# Substitutions in a nanobody directed at a PilZ domain-containing protein

The target was a PilZ domain-containing protein from a Nitrospirota bacterium, and the sequence used may represent a single domain of it. The binding site spanned several strands bearing aromatic and charged side chains, together with their neighbouring loops.

Target sequence: MREELRSTSAEEEALMDLRKIPRIRVHFRSFFSTSHQDGEGAVTDLSTKGCKIVSDRLVQPNTELEVWFFLPDHDRPLKVQLAEVRWTWGRDFGLEFLTMRSEDRDRIGQVLQDQEIGPRV

Starting nanobody (VHH) sequence: QVQLQESGGGLVQAGGSLRLSCAASGSISSFNFMGWYRQAPGKLRELVAAITRGGRTEYADSVKGRFTISRDNAKNTVYLQMNSLKAEDTAVYYCNALWYSRGGAADYWGQGTQVTVSS

Co-folded model of the target and the binder:
Amino acid sequence: MREELRSTSAEEEALMDLRKIPRIRVHFRSFFSTSHQDGEGAVTDLSTKGCKIVSDRLVQPNTELEVWFFLPDHDRPLKVQLAEVRWTWGRDFGLEFLTMRSEDRDRIGQVLQDQEIGPRV
Amino acid sequence: QVQLQESGGGLVQAGGSLRLSCAASGSISSFNFMGWYRQAPGKLRELVAAITRGGRTEYADSVKGRFTISRDNAKNTVYLQMNSLKAEDTAVYYCNALWYSRGGAADYWGQGTQVTVSS
């Protein structure tokens, strides 16, 4: 949200949070499996609803896959049971998460908060 | 079970060198990735270097040209040669190993070894 320091509450304050799912620049490893192939890549952009992956493996739009994240909270790998490729560009592709446990979505939310703010001492 | 044991940390003067080692023991004989992260007080843990089973390496920009990662697959061990050390390299260094295959994934960490670079 791009709120000004001395802006009043009348500015486009709250309207941004409904139309803008936070996507944070990240860098961590992933492993994904489709019906045809397995691959690994780097997750470079993450939200609670999706991510961008850079990989040497080419995928097609509308491909369904499962993906494991090795998250920067340094805990157990997180599985997204079902995701779908929404777009591709060169070695990059974007995923939408379709099936994921609510606890895992909450965990992704916490990771995003920690990455944006940084660790508290 | 898998255990990662780091060694080689310590106190060194700026411009000096250290070599970190991390030996993996237990039920997994080969990891897709092994590597090193570091964390200084008040900072996020950051990737320093990683190496794949096939030998492909990745380095943080801040260490390129000074640090070299290697692995000995027969010993299930990863090494970090750290040359031209600077004060900003002071941190706890953690060994990390990733295993994955269709149907499963695991992420293992050592307890960390302190590296302190004095001026």
């Amino acid at each position: 949200m791009r709120e000004e320091l001395r802006s009043t509450s009348a500015e486009e304050e709250a309207l941004m949070d409904l139309r803008k799912i936070p996507r944070i620049r990240v860098h961590f490893r992933s492993f994904f499996s489709t019906s045809h192939q397995d691959g690994e890549g780097a997750v470079t952009d993450l939200s609670t609803k999706g991510c961008k992956i850079v990989s040497d493996r080419l995928v097609q739009p509308n491909t369904e896959l499962e993906v494991w994240f090795f998250l920067p909270d340094h805990d157990r790998p997180l599985k997204v049971q079902l995701a779908e490729v929404r777009w591709t560009w060169g070695r990059d592709f974007g995923l939408e998460f379709l099936t994921m446990r609510s606890e895992d979505r909450d965990r992704i939310g916490q990771v995003l908060q920690d990455q944006e703010i940084g660790p508290r001492v | 079970q898998v255990q990662l044991q780091e060694s080689g940390g310590g106190l060194v003067q700026a411009g000096g060198s250290l070599r970190l080692s991390c030996a993996a023991s237990g039920s997994i004989s080969s990891f897709n990735f092994m590597g090193w992260y570091r964390q200084a007080p008040g900072k996020l843990r950051e990737l320093v270097a990683a190496i794949t089973r096939g030998g492909r390496t990745e380095y943080a920009d801040s260490v390129k040209g000074r640090f070299t990662i290697s692995r000995d697959n027969a010993k299930n061990t990863v090494y970090l040669q750290m040359n031209s050390l600077k004060a900003e390299d002071t941190a706890v260094y953690y060994c990390n190993a990733l295993w994955y295959s269709r149907g499963g994934a695991a992420d293992y960490w050592g307890q960390g070894t302190q590296v302190t670079v004095s001026s």

Residues are numbered sequentially along each chain, not by an antibody scheme. Every structure and outcome described here was predicted by computation, and none was measured.

In the starting design, the binder's third complementarity-determining region (CDR3) covered a hydrophobic patch formed by the target's Phe31, Trp68, Phe70 and Pro77. The target's Arg29, Asp38 and Glu40 supplied charge beside this patch. Each trial altered the working design, meaning the best design up to that point, and was compared with it.

## Trial 1: G103S and D107A

With G103S and D107A in CDR3, the nanobody was predicted to bind far more tightly. Asp107 had rested against the target's Phe70 and Pro77, and alanine kept only the proline contact. Position 103 had no stable partner before or after. In the binder's framework, Tyr37 and Trp109 gained contact with target Pro72, and Trp109 formed a hydrogen bond to the backbone of target His74. Binder Arg45 left His74, and binder Arg56 lost its salt bridge to target Glu40.

Removing a carboxylate from a hydrophobic surface plausibly helped, but neither substitution was tested alone. Both were carried forward.

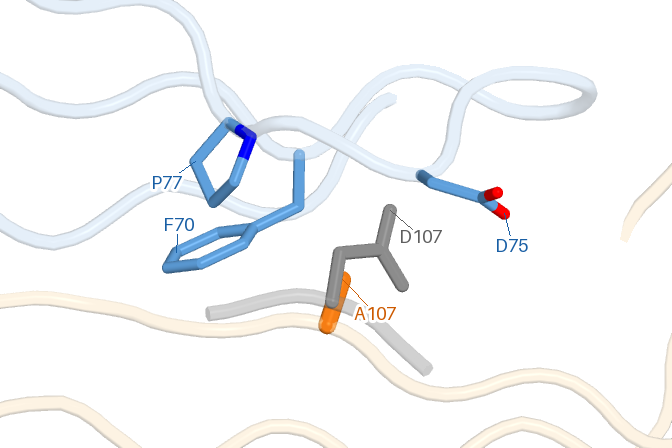
D107A is shown with the old side chain in gray, the new one in orange, and target residues Phe70, Asp75 and Pro77 in blue. In every panel, a dashed line is a polar contact in that particular model; a bond that most other predictions lack is treated as absent in the text.

## Trial 2: Y100F

The CDR3 variant Y100F was predicted to bind more weakly. In the working design, Tyr100 lay against the target's Phe31, Glu40 and Phe70 and formed a hydrogen bond with Glu40. Phenylalanine retained only Phe31, while binder Phe33 gained contact with Glu40. The hydroxyl may therefore have helped to seat the ring across the patch.

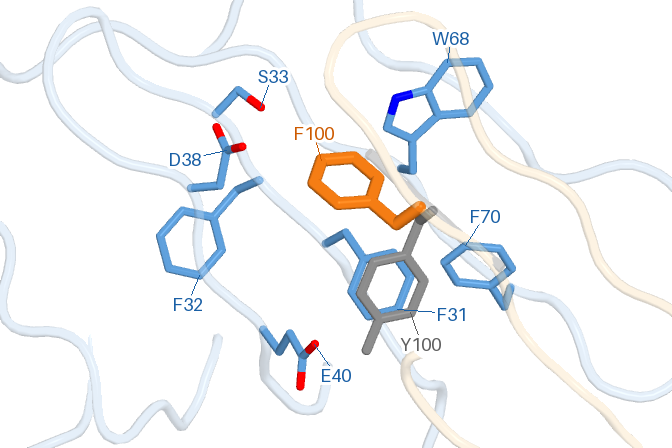
Y100F is shown among target residues including Phe31, Glu40, Trp68 and Phe70.

## Trial 3: R56L and A106P

Combining R56L in CDR2 with A106P in CDR3 gave a design predicted to bind far more weakly. Arg56 had only grazed target Asp56, as Ala106 had grazed target Phe70 and Pro77. The variant could not be placed reliably, so its contacts were unknown. Proline restricts the backbone and may have distorted CDR3, although its effect was not isolated.

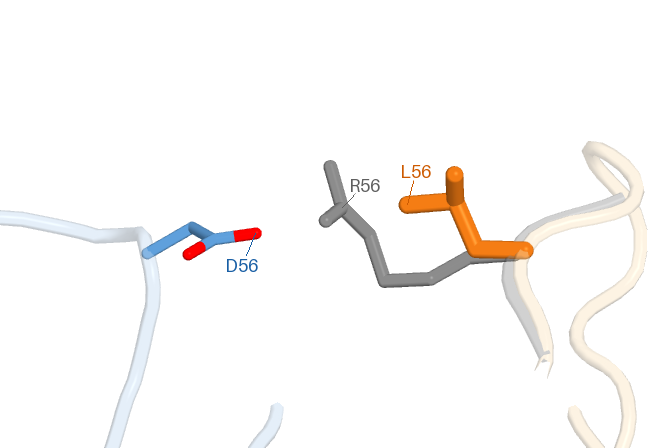
R56L is shown near target Asp56, with the variant superimposed on the earlier design's pose.

## Trial 4: F33N and Y100R

F33N in CDR1 and Y100R in CDR3 together led to much weaker predicted binding. Phe33 had leaned on target Arg29, whereas asparagine scarcely reached Arg29 or Glu40. Arg100 kept target Phe31 but left Phe70 and Glu40, forming a salt bridge with target Asp38 and hydrogen bonds to the backbone of Phe32 and Gly39. The nanobody shifted, and its Arg102 lost a hydrogen bond to the backbone of target Thr34. The new polar contacts apparently did not compensate for what was lost.

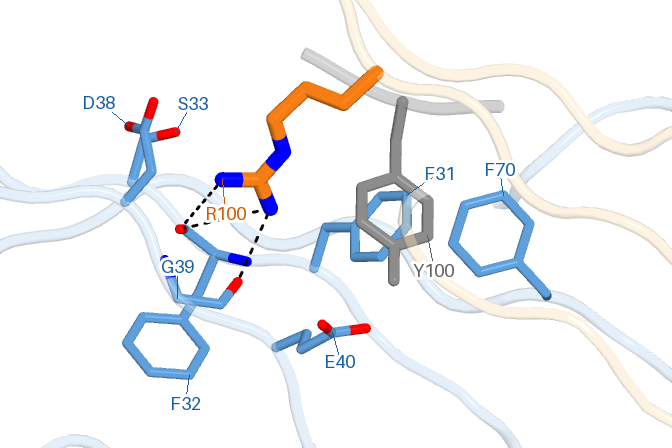
Y100R is shown with target residues including Phe31, Phe32, Asp38, Gly39 and Phe70.

## Trial 5: S101T

The substitution S101T in CDR3 weakened predicted binding. Serine and threonine both made only marginal contact with target Phe31, so the contacts did not explain the difference.

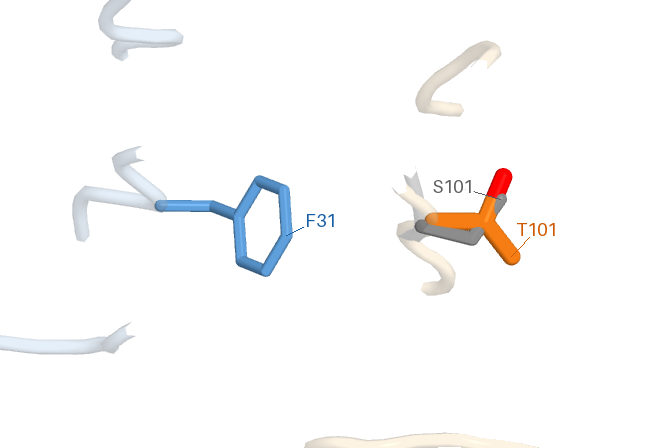
S101T is shown beside target Phe31.

## Trial 6: A105Y

A nanobody carrying A105Y in CDR3 was predicted to bind much more weakly. The alanine had nestled against the target's Trp68, Phe70 and Pro77, but tyrosine met only Pro77. Binder Arg56 gained contact with target Asp56, while the hydrogen bonds from binder Glu58 to target His27 and from binder Trp109 to target His74 disappeared. The space probably accommodated a methyl group but not an aromatic ring.

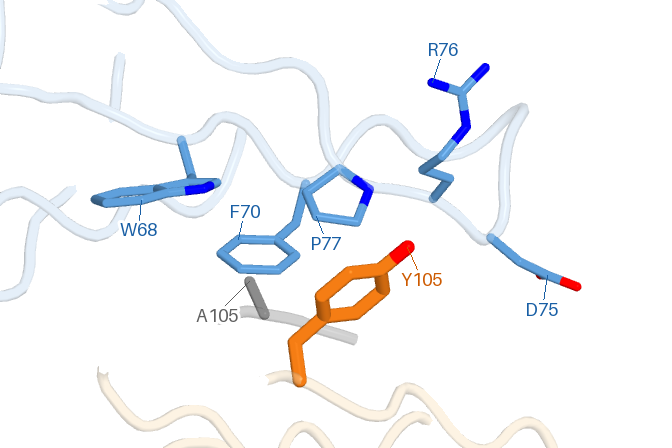
A105Y is shown with target residues including Trp68, Phe70 and Pro77.

## Trial 7: S101L

Predicted binding was far weaker with S101L. Serine's glancing contact with target Phe31 gave way to an equally slight one between leucine and target Trp68. This exchange offered little explanation, and the cost may instead have lain in the conformation of CDR3.

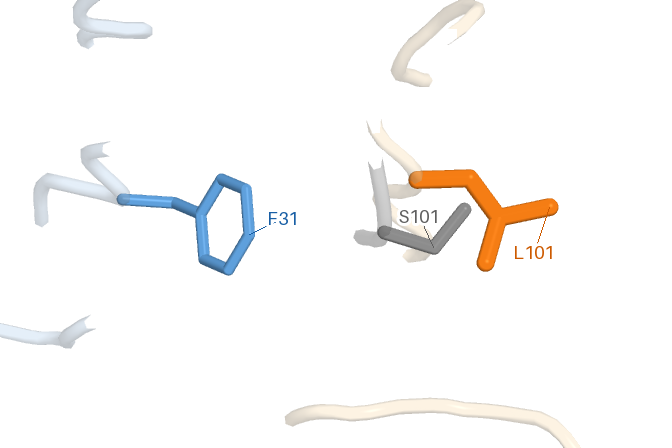
S101L is shown next to target Phe31.

## Trial 8: G104I and A105V

The adjacent CDR3 substitutions G104I and A105V produced a design predicted to bind far more weakly. Gly104 had lightly brushed target Trp68, and Ala105 had fitted against Trp68, Phe70 and Pro77. No dependable arrangement of the complex emerged for the variant. Branched side chains may have crowded the patch, or the loop may have needed glycine's flexibility.

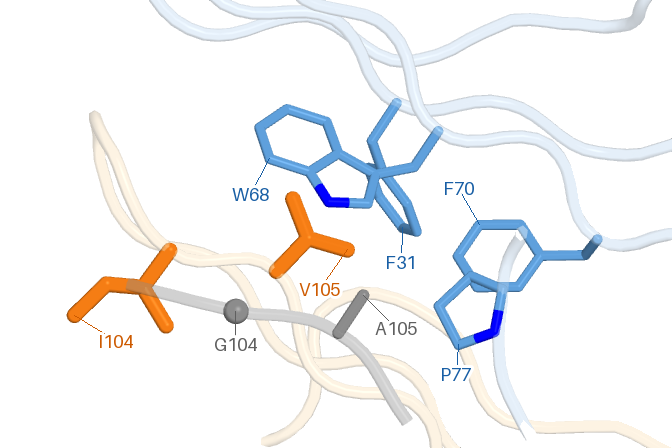
G104I and A105V are shown with target Phe31, Trp68, Phe70 and Pro77.

## Trial 9: R56S

R56S left predicted binding essentially unchanged. This CDR2 arginine had been only just in touch with target Asp56, and serine had no persistent partner, so little appeared to be at stake. The working design kept Arg56.

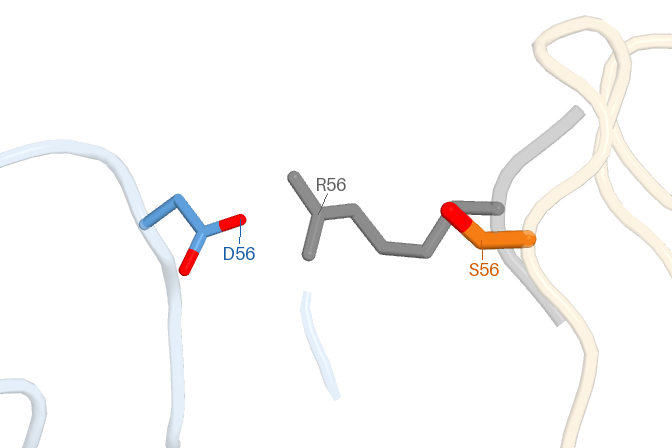
R56S is shown near target Asp56.

## Trial 10: R56Y

The R56Y variant was predicted to bind about as tightly as the working design. Tyrosine gave up the faint contact with target Asp56 and found no lasting replacement. In this background, the position seemed tolerant of small and large side chains alike. The substitution was not retained.

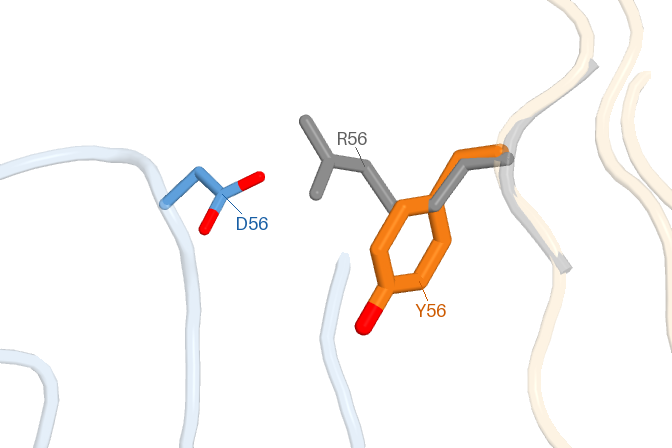
R56Y is shown with target Asp56.

## Trial 11: Y100G

With Y100G, the nanobody was predicted to bind more weakly. Glycine hardly touched target Phe31 and lost tyrosine's interactions with Glu40 and Phe70. Binder Arg102 gained a hydrogen bond to target Ser33, which apparently could not make up for the missing side chain.

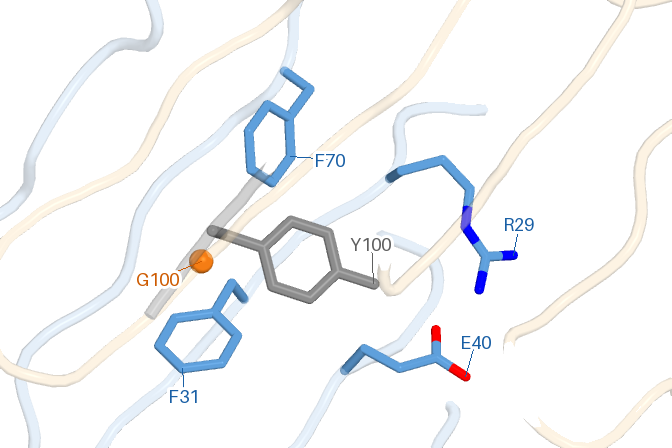
Y100G is shown with target Arg29, Phe31, Glu40 and Phe70.

## Trial 12: R102K and A107R

Pairing R102K with A107R in CDR3 greatly weakened predicted binding. Arg102 had formed a salt bridge with target Asp38 and a hydrogen bond to the backbone of Thr34, while Ala107 had rested on target Pro77. The variant's position was too uncertain to assign contacts. Lysine keeps arginine's charge but not its hydrogen-bonding geometry, and Arg107 would put bulk and charge beside the hydrophobic patch. Either could have contributed.

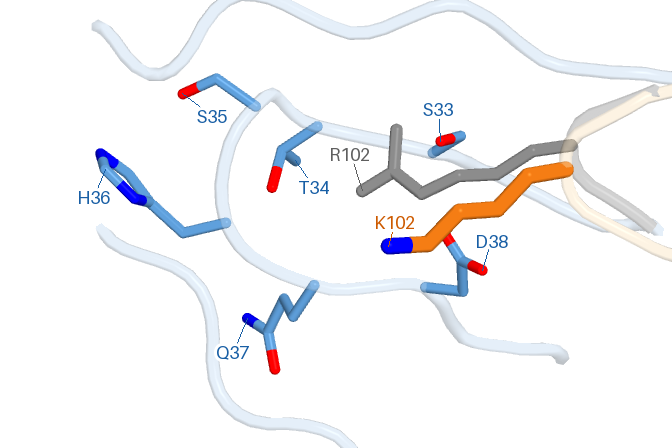
R102K is shown alongside the target segment from Ser33 to Asp38.

## Trial 13: S101G

The S101G design was predicted to bind more weakly. Glycine, like serine, only skimmed target Phe31, and binder Arg56 regained its salt bridge to target Glu40, so the contacts gave no reason for the decline. Since smaller and larger replacements both fared worse, serine may have supported the loop's shape.

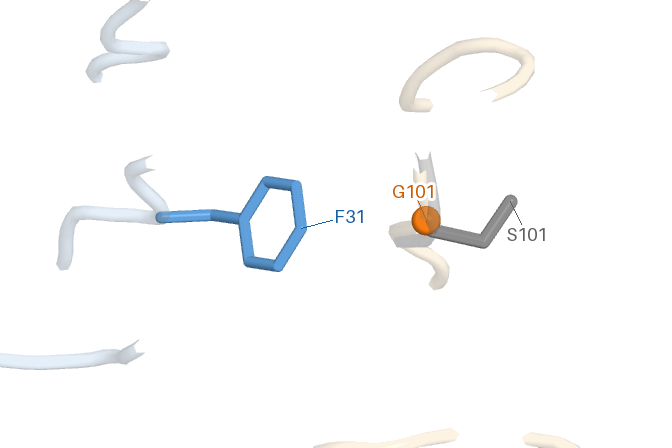
S101G is shown beside target Phe31.

## Trial 14: F33E

After the CDR1 substitution F33E, the nanobody was predicted to bind far more tightly. Where phenylalanine had simply lain against target Arg29, glutamate formed a salt bridge with it. Binder Leu47 also gained contact with Arg29, and binder Arg56 paired with target Glu40. There were apparent costs: Glu33 sat near the like charge of Glu40, and binder Tyr100 lost its hydrogen bond and packing with that residue.

Charge pairing probably outweighed these costs, with Arg56 perhaps easing the repulsion between the glutamates. F33E joined the working design.

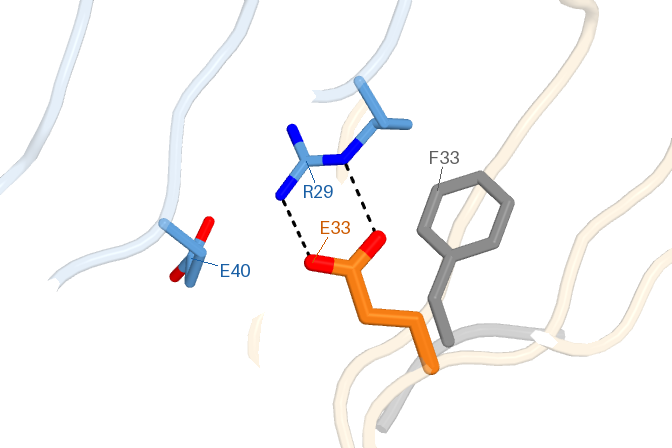
F33E is shown with target Arg29 and Glu40.

## Trial 15: T52A and R56Q

Together, T52A and R56Q in CDR2 gave weaker predicted binding. In the new working design, Thr52 touched target Glu40, and Arg56 formed salt bridges with target Glu40 and Asp56. Neither replacement maintained a contact. Arg56 may have mattered more once it engaged these acidic residues, but its contribution could not be separated from that of Thr52.

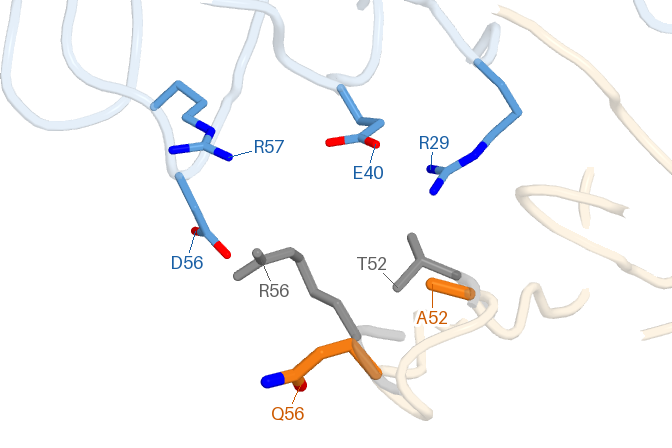
T52A and R56Q are shown with target Arg29, Glu40, Asp56 and Arg57.

## Trial 16: L98H and A106Y

The CDR3 variant bearing L98H and A106Y was predicted to bind much more weakly. Histidine preserved leucine's contacts with target Arg29 and Phe70, and position 106 stayed at the fringe of Phe70 and Pro77. Elsewhere, binder Glu33 settled against Arg29 and away from target Glu40, and binder Arg102 exchanged packing for a hydrogen bond at target Ser33. These changes did not account for so large a loss. A polar ring on a hydrophobic surface, or strain in the loop, remained possible causes.

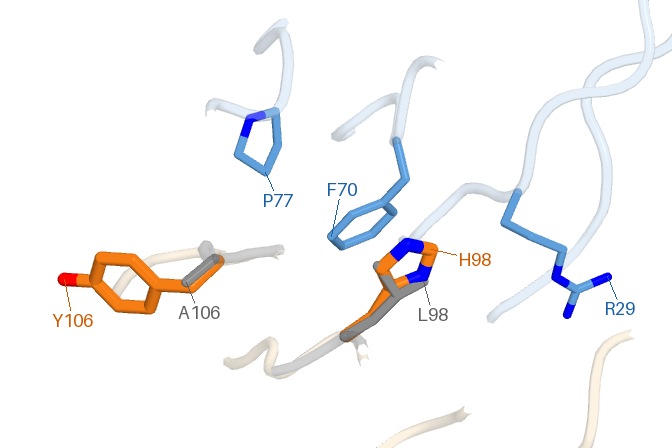
L98H and A106Y are shown with target Arg29, Phe70 and Pro77.

## The final design: F33E, G103S and D107A

The best design overall came from trial 14. It was predicted to bind far more tightly than the starting nanobody, and its interface was modelled with confidence.

Final sequence: QVQLQESGGGLVQAGGSLRLSCAASGSISSFNEMGWYRQAPGKLRELVAAITRGGRTEYADSVKGRFTISRDNAKNTVYLQMNSLKAEDTAVYYCNALWYSRSGAAAYWGQGTQVTVSS

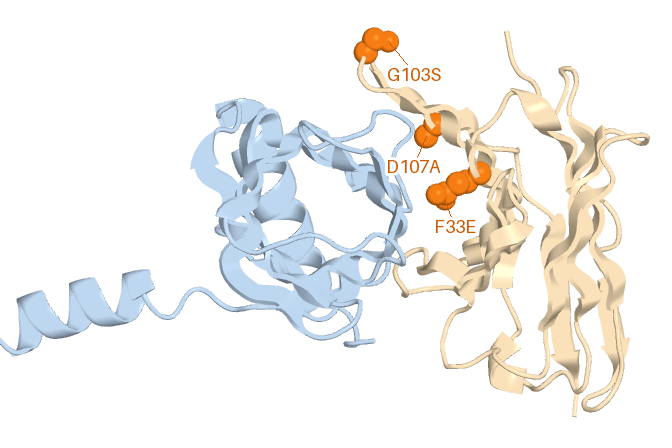
The final complex is shown with the target in pale blue, the binder in pale orange, and the side chains of F33E, G103S and D107A as orange spheres.

## What the target wants from a binder

The predictions favored close nonpolar packing over the target's Phe31, Trp68, Phe70 and Pro77. The binder supplied this through leucine at 98, tyrosine at 100, and small side chains at 105 and 107, although Ala107 was introduced only together with Ser103. Framework residues Tyr37, Arg45 and Trp109 extended the interface onto the target loop from Pro72 to Asp75.

Around the patch, the predictions favored complementary charges. The clearest case was glutamate at binder position 33, opposite target Arg29. Binder Arg102 paired with target Asp38, and binder Thr52 and Arg56 met target Glu40, though Arg56 had been replaceable before Glu33 was present.

The predictions disfavored bulk at binder position 105 and every tested replacement of Tyr100 or Ser101. Paired substitutions also cautioned, less directly, against histidine at 98, charge at 107, and replacing Gly104 or Ala106. Even CDR3 residues that made little contact with the target were often best left small.